Researcher: The binder, an antibody Fv, covers helices and adjoining loops on a helix-turn-helix domain protein from Posidoniimonas corsicana.

Target: MQQTTRVLDSCRLPVIHIDTLAEHLRVERRWIINHWLKYDGPAGPCPHWRDGQNTFFHVGDLDEWTHRRCLPENR

Starting binder: VH: EVQLVESGGGLVKPGGSLKLSCAASGFTFSSYYMSWVRQTPEKRLEWVATINDDGSGKYYPDSVKGRFTISRDNAKNSLYLQMSSLRSEDTAMYYCARLNLLLDLNEDSTYWGQGTSVTVSS VL: EIVLTQSPALMAASPGEKVTITCSVSLSSGLGLMFWYQQKSETSPKPWIYGTSNLVSGVPVRFSGSGSGTSYSLTISSMEAEDAATYYCQQQLGALNTFGGGTKLEIK

A model of the two together, with the target as the first chain:
Amino acid sequence: MQQTTRVLDSCRLPVIHIDTLAEHLRVERRWIINHWLKYDGPAGPCPHWRDGQNTFFHVGDLDEWTHRRCLPENR
Amino acid sequence: EVQLVESGGGLVKPGGSLKLSCAASGFTFSSYYMSWVRQTPEKRLEWVATINDDGSGKYYPDSVKGRFTISRDNAKNSLYLQMSSLRSEDTAMYYCARLNLLLDLNEDSTYWGQGTSVTVSS
Amino acid sequence: EIVLTQSPALMAASPGEKVTITCSVSLSSGLGLMFWYQQKSETSPKPWIYGTSNLVSGVPVRFSGSGSGTSYSLTISSMEAEDAATYYCQQQLGALNTFGGGTKLEIK
Repeated sequence: MQQTTRVLDSCRLPVIHIDTLAEHLRVERRWIINHWLKYDGPAGPCPHWRDGQNTFFHVGDLDEWTHRRCLPENR
Repeated sequence: EVQLVESGGGLVKPGGSLKLSCAASGFTFSSYYMSWVRQTPEKRLEWVATINDDGSGKYYPDSVKGRFTISRDNAKNSLYLQMSSLRSEDTAMYYCARLNLLLDLNEDSTYWGQGTSVTVSS
Repeated sequence: EIVLTQSPALMAASPGEKVTITCSVSLSSGLGLMFWYQQKSETSPKPWIYGTSNLVSGVPVRFSGSGSGTSYSLTISSMEAEDAATYYCQQQLGALNTFGGGTKLEIK
């Protein structure tokens, strides 16, 4: 019911759906798929899992992957 | 080298309209989200608008929503900001920017133009 | 709404001094990357630090960035005259891209 304001604050819900992530990042779902899920750099693709047609992320994994991708050895 | 050159600024009365342009070069313009950011006389930086790569997604803060429209022409490597119902608080230096929103591959840097000045005054 | 609060708003440092500028975030986003810009008089802001701790190409190694959660900083290990500028932090999340209010750094 009340997912609209607290998803990125995530201390209560450590999981985010791809569409919610896209909204918070101000990008389209296709951008996440093409640039994060299909990322082919040294850090590897963004960790995620699927449940049927839905794609989910652990928020901690997103934070760690985003930081790791920015490291000089992974660029 | 990436270059962003803004134009179209000027003096306008409250309630008026103005269209800003930005000419982009040195990168594949059609592959990038583009933004407008403004700097007020008080030196605050404020995000104004973002447009996705093909122009289908446009995003604004509440302060300008309904009054400003971002657009692009990828064939001309050009970004635009149509401003209407202008207010004195819209007075600022307006910058065309390619922000590093998602740390995409090999494009870890942000570029700003030199800006175009908009003054809204009676 | 995310608010970035920079501290201090104005400071001065002598050549060789260590300088630290802080940026506090009103809400932790979980995607805690901070971006920093340097702006000198009559020029546009220049990207300076990206991804919290990575120096933009050409930025002197005396600069560093760090932080996590709600607290981030830009540090100059040894102040030089050319470092006098205004520094802005920036985070993009939520309904708006958000910039800090700026820190004007002067040379003594």

Modeller: Every structure and binding effect here is computed, not measured. Numbering is sequential along each chain, and residues without a heavy-chain or light-chain label are the target's. Each mutant is compared with the parent sequence, the best so far.

Researcher: Take heavy-chain tyrosine 33 to phenylalanine, with light-chain serine 29 to valine and tyrosine 50 to glutamine. Heavy-chain Tyr33 lies against Val27 and Trp31 and hydrogen-bonds to Glu28; light-chain Ser29 grazes Leu8, and light-chain Tyr50 bonds to Arg75. Gain, loss or neutral?

Modeller: Neutral, as predicted, so the parent sequence stays. The pose shifts and those hydrogen bonds go, but phenylalanine preserves the ring packing, which may be what matters more.

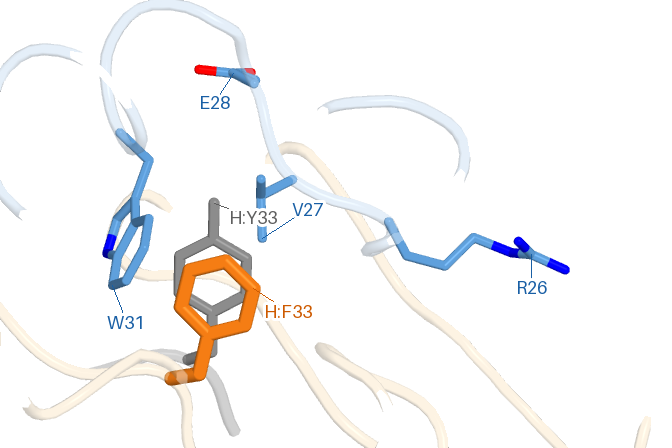
Heavy-chain tyrosine 33 to phenylalanine near Val27, Glu28 and Trp31, with the old side chain gray, the new orange and the target blue. The close-ups each come from a single predicted structure, whose polar contacts are dashed; the text follows the consensus of the predictions, so the two can differ.

Researcher: Consider light-chain leucine 31 to glutamine and serine 53 to phenylalanine. The leucine touches Leu62; the serine has no steady contact. Favourable or unfavourable?

Modeller: Favourable in the prediction, and both edits carry forward. In a shifted pose, glutamine meets Trp36 and Leu62 and hydrogen-bonds to Asp63, while phenylalanine covers His67, Cys70, Leu71 and Pro72. Either the polar bond or the newly covered, largely nonpolar patch could explain it.

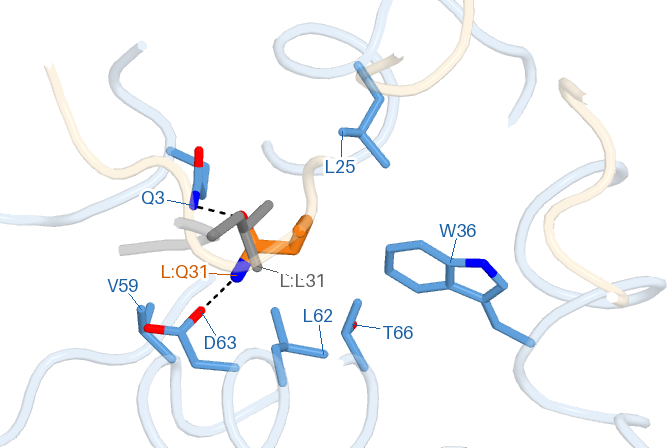
Light-chain leucine 31 to glutamine near Trp36, Leu62 and Asp63.

Researcher: Heavy-chain Leu105 touches Arg69 and Cys70, its backbone bonding to Arg75. Would leucine 105 to arginine strengthen the grip?

Modeller: Yes, predicted binding strengthens, and the edit is kept. Arginine forms a salt bridge with Asp40, apparently outweighing the lost leucine contacts and light-chain Tyr50's bond to Arg75.

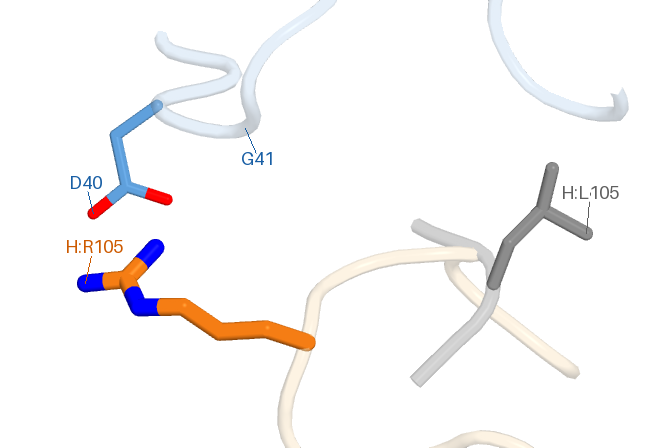
Heavy-chain leucine 105 to arginine near Asp40, with the old binder laid onto the new pose.

Researcher: Heavy-chain Asn52 hydrogen-bonds to Glu28; light-chain Ala95 touches Arg26 and pairs backbones with Leu25. How do heavy-chain asparagine 52 to histidine and light-chain alanine 95 to tyrosine look?

Modeller: Poor; modelled binding deteriorates sharply. Histidine keeps the Glu28 bond, but tyrosine's backbone pairs with Arg26 instead, and light-chain Gln31 loses Asp63. The added bulk may push the binder out of register.

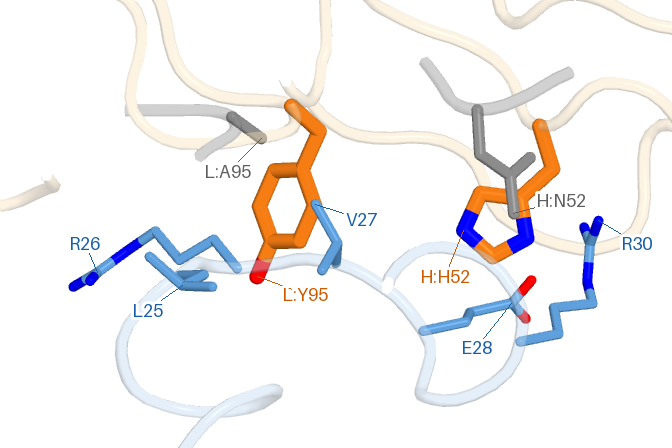
Light-chain alanine 95 to tyrosine and heavy-chain asparagine 52 to histidine near Leu25, Arg26 and Glu28.

Researcher: Take heavy-chain aspartate 54 to tyrosine, with light-chain glycine 51 to isoleucine and glycine 94 to phenylalanine. The aspartate salt-bridges Arg30; light-chain Gly51 brushes Cys70, and light-chain Gly94 brushes Leu25 and Val27. Does affinity drop?

Modeller: Yes, predicted affinity drops steeply, and no reliable pose emerges. Removing a charge partner or crowding either glycine site could be responsible.

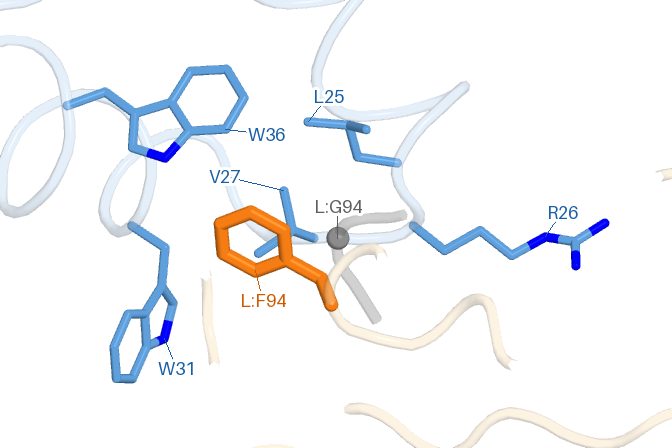
Light-chain glycine 94 to phenylalanine near Leu25, Val27 and Trp31.

Researcher: Heavy-chain Asp108 salt-bridges Arg75, and light-chain Phe53 covers the Leu71 patch. True or false: with heavy-chain aspartate 108 to proline and light-chain phenylalanine 53 to leucine, binding falls below the parent sequence's.

Modeller: True, it is expected to bind far less well. Proline makes no lasting contact and leucine only skims Leu71, so both losses may contribute.

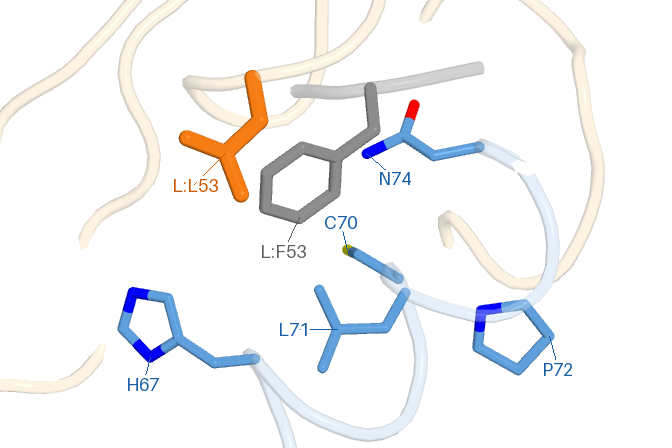
Light-chain phenylalanine 53 to leucine near His67, Cys70, Leu71 and Pro72.

Researcher: Light-chain Leu27 grazes Arg6. How would you label leucine 27 to histidine?

Modeller: Neutral for predicted binding, and not kept. Histidine has no steady contact, suggesting this edge position contributes little.

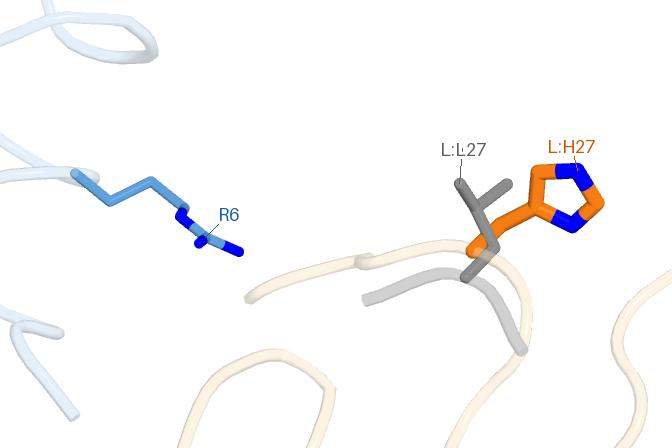
Light-chain leucine 27 to histidine near Arg6.

Researcher: Consider heavy-chain asparagine 52 to glutamine and arginine 105 to histidine, with light-chain glutamine 31 to histidine. The old residues bond to Glu28, Asp40 and Asp63, respectively. Favourable or unfavourable?

Modeller: Neither; the prediction looks neutral, and the parent sequence stays. Heavy-chain Gln52 lets go of Glu28, and heavy-chain His105 rests against Asp40, Gly41 and Pro42 without a salt bridge. Light-chain His31 bonds to His24 as well as Asp63, perhaps compensating.

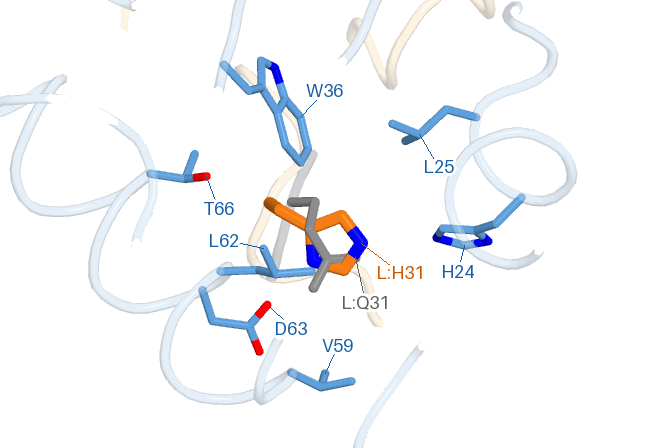
Light-chain glutamine 31 to histidine near His24, Trp36 and Asp63.

Researcher: Light-chain Gln31 reaches Trp36, Leu62 and Asp63; light-chain Gly94 skims Leu25 and Val27. Would glutamine 31 to threonine with glycine 94 to arginine tighten the grip?

Modeller: No, the modelled grip weakens greatly. Threonine retains only Leu62, probably being too short. Arginine bonds to His24, but light-chain Ala95 loses its backbone bond with Leu25, suggesting a displaced loop.

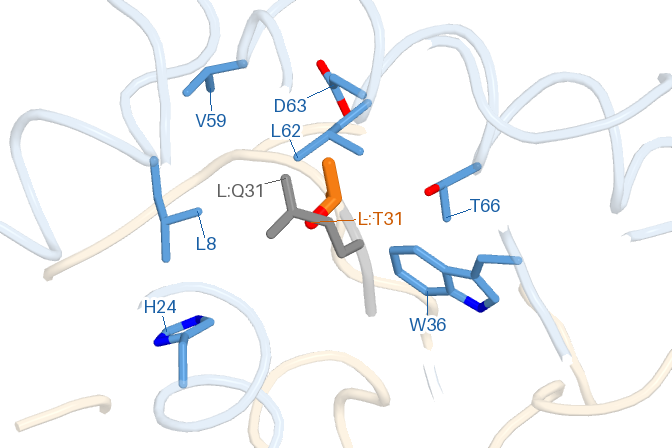
Light-chain glutamine 31 to threonine near Trp36, Leu62 and Asp63.

Researcher: How about heavy-chain aspartate 53 to glutamate, with light-chain glutamine 31 to leucine and phenylalanine 53 to serine? The old residues engage Arg30, Asp63 and the Leu71 patch, respectively.

Modeller: Very poor for predicted binding, with no dependable pose. Glutamate retains the charge, while the light-chain edits undo an earlier gain, making them the likelier cause.

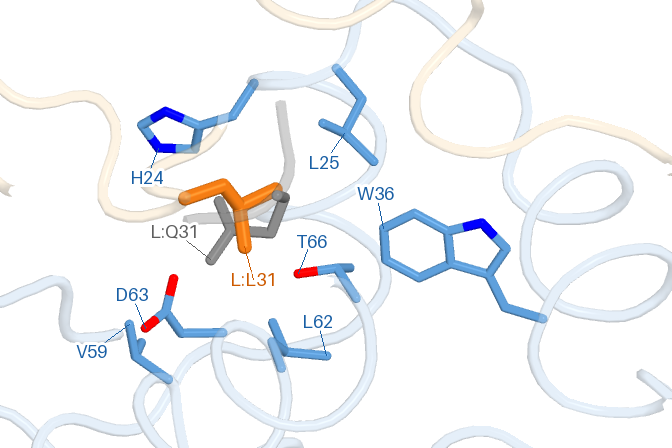
Light-chain glutamine 31 to leucine near Trp36, Leu62 and Asp63.

Researcher: Light-chain Gly30 brushes Asp63 and Thr66, and light-chain Phe53 spans its patch. Do glycine 30 to alanine and phenylalanine 53 to isoleucine reduce affinity?

Modeller: Yes, computed affinity falls markedly. Alanine grazes Val59 and Asp63, light-chain Gln31 loses its Asp63 bond, and isoleucine reaches only Cys70 and Leu71. A broad ring seems to suit that patch, though no mutant tests it alone.

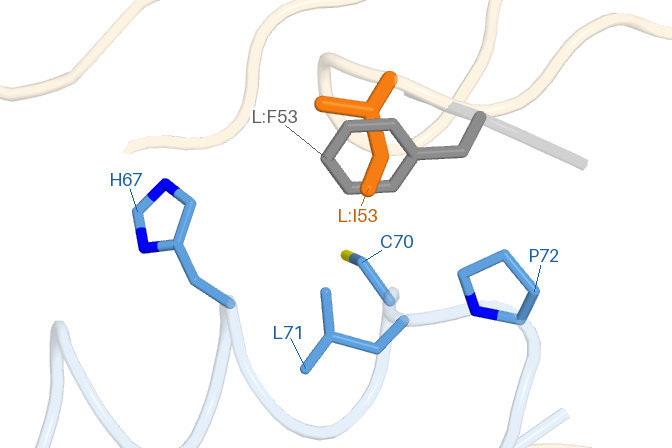
Light-chain phenylalanine 53 to isoleucine near His67, Cys70, Leu71 and Pro72.

Researcher: Take heavy-chain glycine 57 to serine and leucine 102 to valine, with light-chain methionine 34 to phenylalanine. The glycine grazes Glu28, the leucine touches Trp31 and His35, and the methionine has no steady contact. True or false: this mutant binds less well.

Modeller: False; it is predicted to bind better and becomes the parent sequence. Serine hydrogen-bonds to Glu28, while heavy-chain Tyr59 loses that bond. Valine adds Tyr39 packing and a backbone bond to Arg69; phenylalanine stays off the target. Light-chain Ser29 and Gln31 gain bonds to His24. The fit seems closer, but no single edit can be credited.

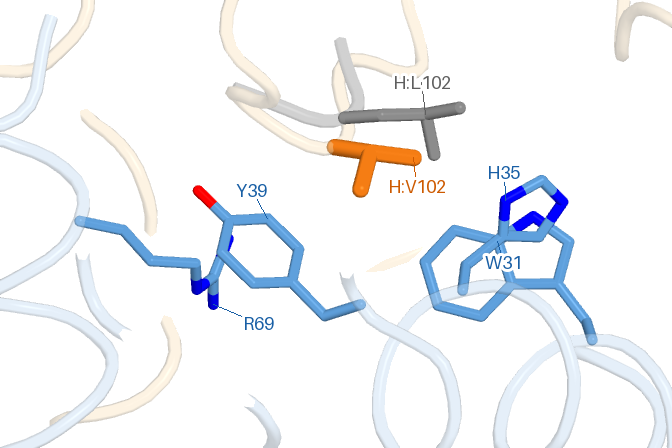
Heavy-chain leucine 102 to valine near Trp31, His35, Tyr39 and Arg69.

Researcher: Light-chain Ala95 contacts Leu25 and Arg26; light-chain Asn97 has no steady partner. Is alanine 95 to serine with asparagine 97 to proline a gain, a loss or neutral?

Modeller: A predicted gain, and both carry forward. Serine keeps alanine's contacts and adds a hydrogen bond to Arg26's backbone, probably fitting because it is small. Proline stays off the target but may stiffen the loop.

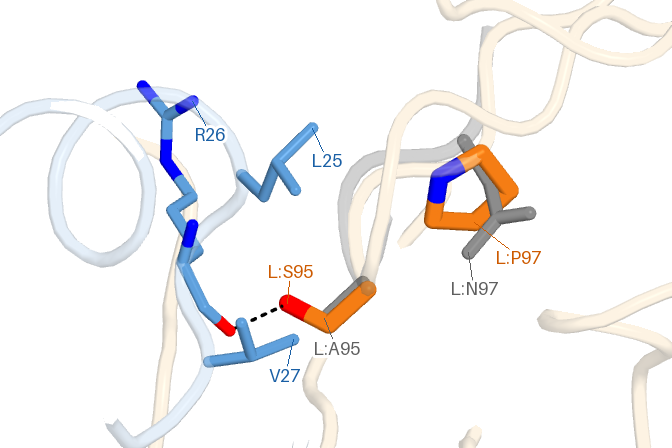
Light-chain alanine 95 to serine and asparagine 97 to proline, with Leu25, Arg26 and Val27.

Researcher: Consider heavy-chain tyrosine 59 to valine, with light-chain serine 28 to asparagine and glycine 94 to leucine. The tyrosine lies against Arg26 and bonds to its backbone, the serine has no steady contact, and the glycine skims Leu25 and Val27. Favourable or unfavourable?

Modeller: Strongly unfavourable in the prediction, with no trustworthy pose. Valine lacks tyrosine's reach and hydroxyl, and leucine may crowd the glycine site.

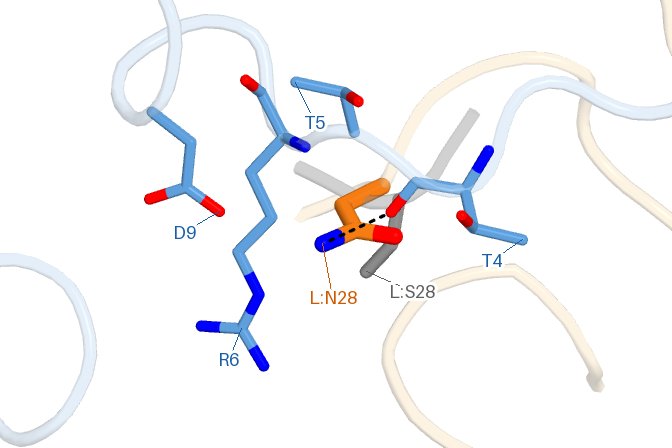
Light-chain serine 28 to asparagine near Thr5, Arg6 and Asp9.

Researcher: Would heavy-chain asparagine 52 to tyrosine with light-chain glycine 94 to phenylalanine strengthen the grip? The asparagine bonds to Glu28; the glycine sits by Leu25 and Val27.

Modeller: No, the predicted grip is much weaker and the pose unresolved. Every replacement of light-chain Gly94 fares badly, suggesting little room there, although other edits always accompany it.

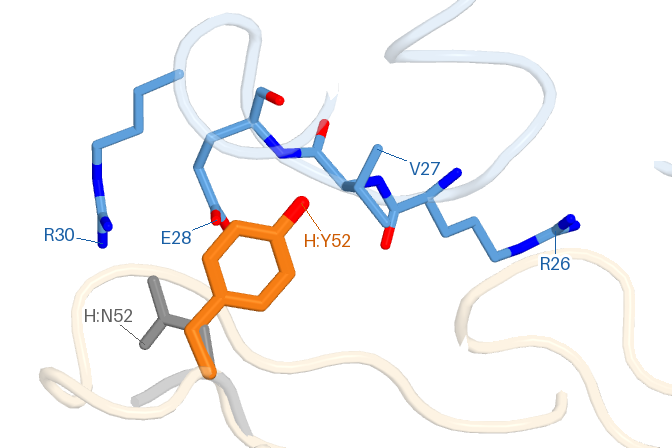
Heavy-chain asparagine 52 to tyrosine near Glu28 and Arg30, with the mutant laid onto the earlier design's pose.

Researcher: Heavy-chain Tyr33 contacts Val27, Glu28 and Trp31. How does tyrosine 33 to tryptophan look?

Modeller: Poor; predicted binding deteriorates severely, leaving no credible pose. Since phenylalanine was tolerated in an earlier combination, tryptophan's bulk is a likelier problem than the missing hydroxyl.

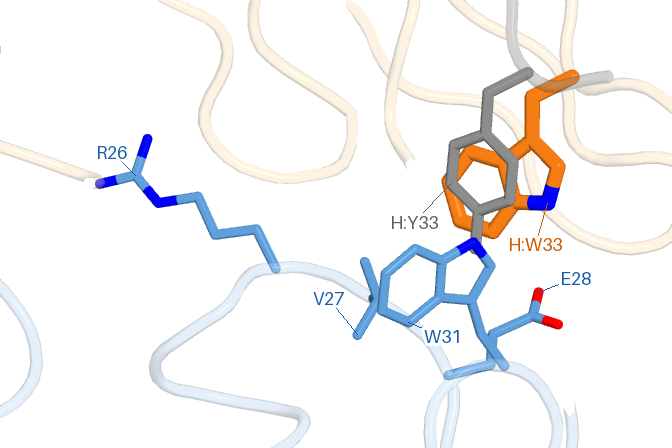
Heavy-chain tyrosine 33 to tryptophan near Val27, Glu28 and Trp31.

Researcher: Take heavy-chain serine 57 to lysine and leucine 103 to glutamine, with light-chain glycine 30 to lysine. The serine bonds to Glu28, and the glycine brushes Asp63 and Thr66. The leucine touches Cys70 and Arg75, with backbone bonds to Tyr39 and Arg75. Does affinity decrease?

Modeller: Yes, modelled affinity decreases. The lysines touch Glu28 and Asp63 without forming salt bridges, and glutamine keeps only the Tyr39 bond. Opposite charges nearby apparently cannot replace the lost bonds and packing.

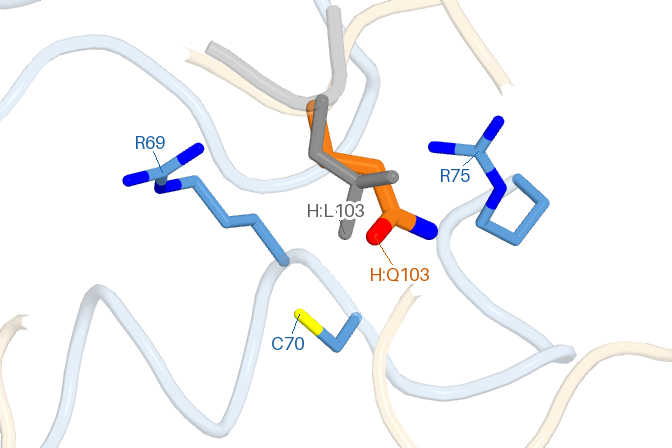
Heavy-chain leucine 103 to glutamine near Arg69, Cys70 and Arg75.

Researcher: Consider heavy-chain aspartate 54 to leucine, tyrosine 59 to leucine and aspartate 104 to leucine. The first pairs with Arg30, the second holds Arg26, and the third touches Tyr39, its backbone bonding to Arg75. True or false: binding suffers.

Modeller: True, predicted binding is far worse, without a convincing pose. Leucine side chains offer neither charge nor hydrogen bonds, which this arginine-rich surface probably needs.

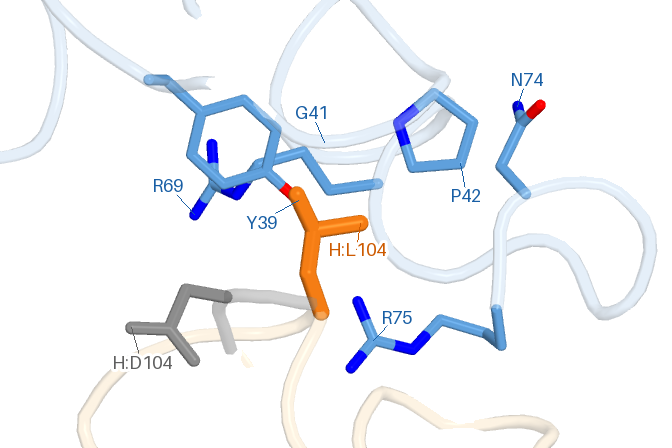
Heavy-chain aspartate 104 to leucine near Tyr39 and Arg75, with the mutant laid onto the earlier design's pose.

Researcher: Which design is best overall?

Modeller: The one carrying heavy-chain Ser57, Val102 and Arg105 with light-chain Gln31, Phe34, Phe53, Ser95 and Pro97. It is predicted to bind far better than the start, with a confident interface, although the Asp40 salt bridge no longer appears.

Final binder: VH: EVQLVESGGGLVKPGGSLKLSCAASGFTFSSYYMSWVRQTPEKRLEWVATINDDGSSKYYPDSVKGRFTISRDNAKNSLYLQMSSLRSEDTAMYYCARLNLVLDRNEDSTYWGQGTSVTVSS VL: EIVLTQSPALMAASPGEKVTITCSVSLSSGQGLFFWYQQKSETSPKPWIYGTFNLVSGVPVRFSGSGSGTSYSLTISSMEAEDAATYYCQQQLGSLPTFGGGTKLEIK

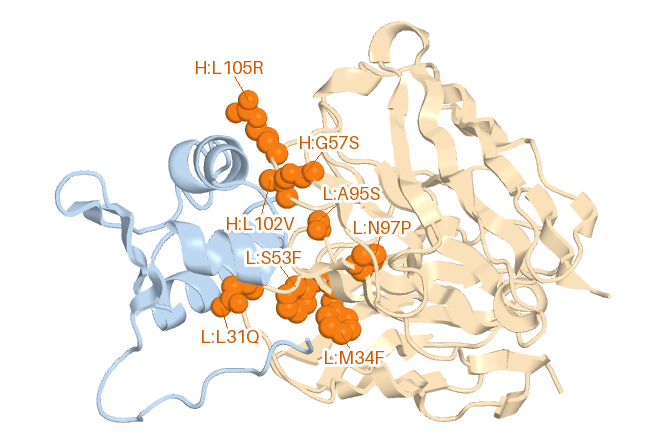
The whole final complex, target pale blue and binder pale orange, with side chains differing from the start as orange spheres.

Researcher: What does this target want from a binder?

Modeller: On the heavy chain, the predictions favour a single aromatic ring at 33 against Val27 and Trp31, aspartates at 53 and 54 for Arg30, small polar residues at 52 and 57 for Glu28, and tyrosine at 59 for Arg26. Nonpolar residues at 101 to 103 cover Trp31, His35, Tyr39 and Cys70.

On the light chain, they favour glutamine, or possibly histidine, at 31 for His24 and Asp63, phenylalanine at 53 for the Leu71 patch, and serine at 95 beside Arg26.

They disfavour tryptophan at heavy-chain 33 and, on evidence from combined edits, bulk at light-chain 94 or 95, smaller side chains at light-chain 53, and removing the partners of Arg26 and Arg30.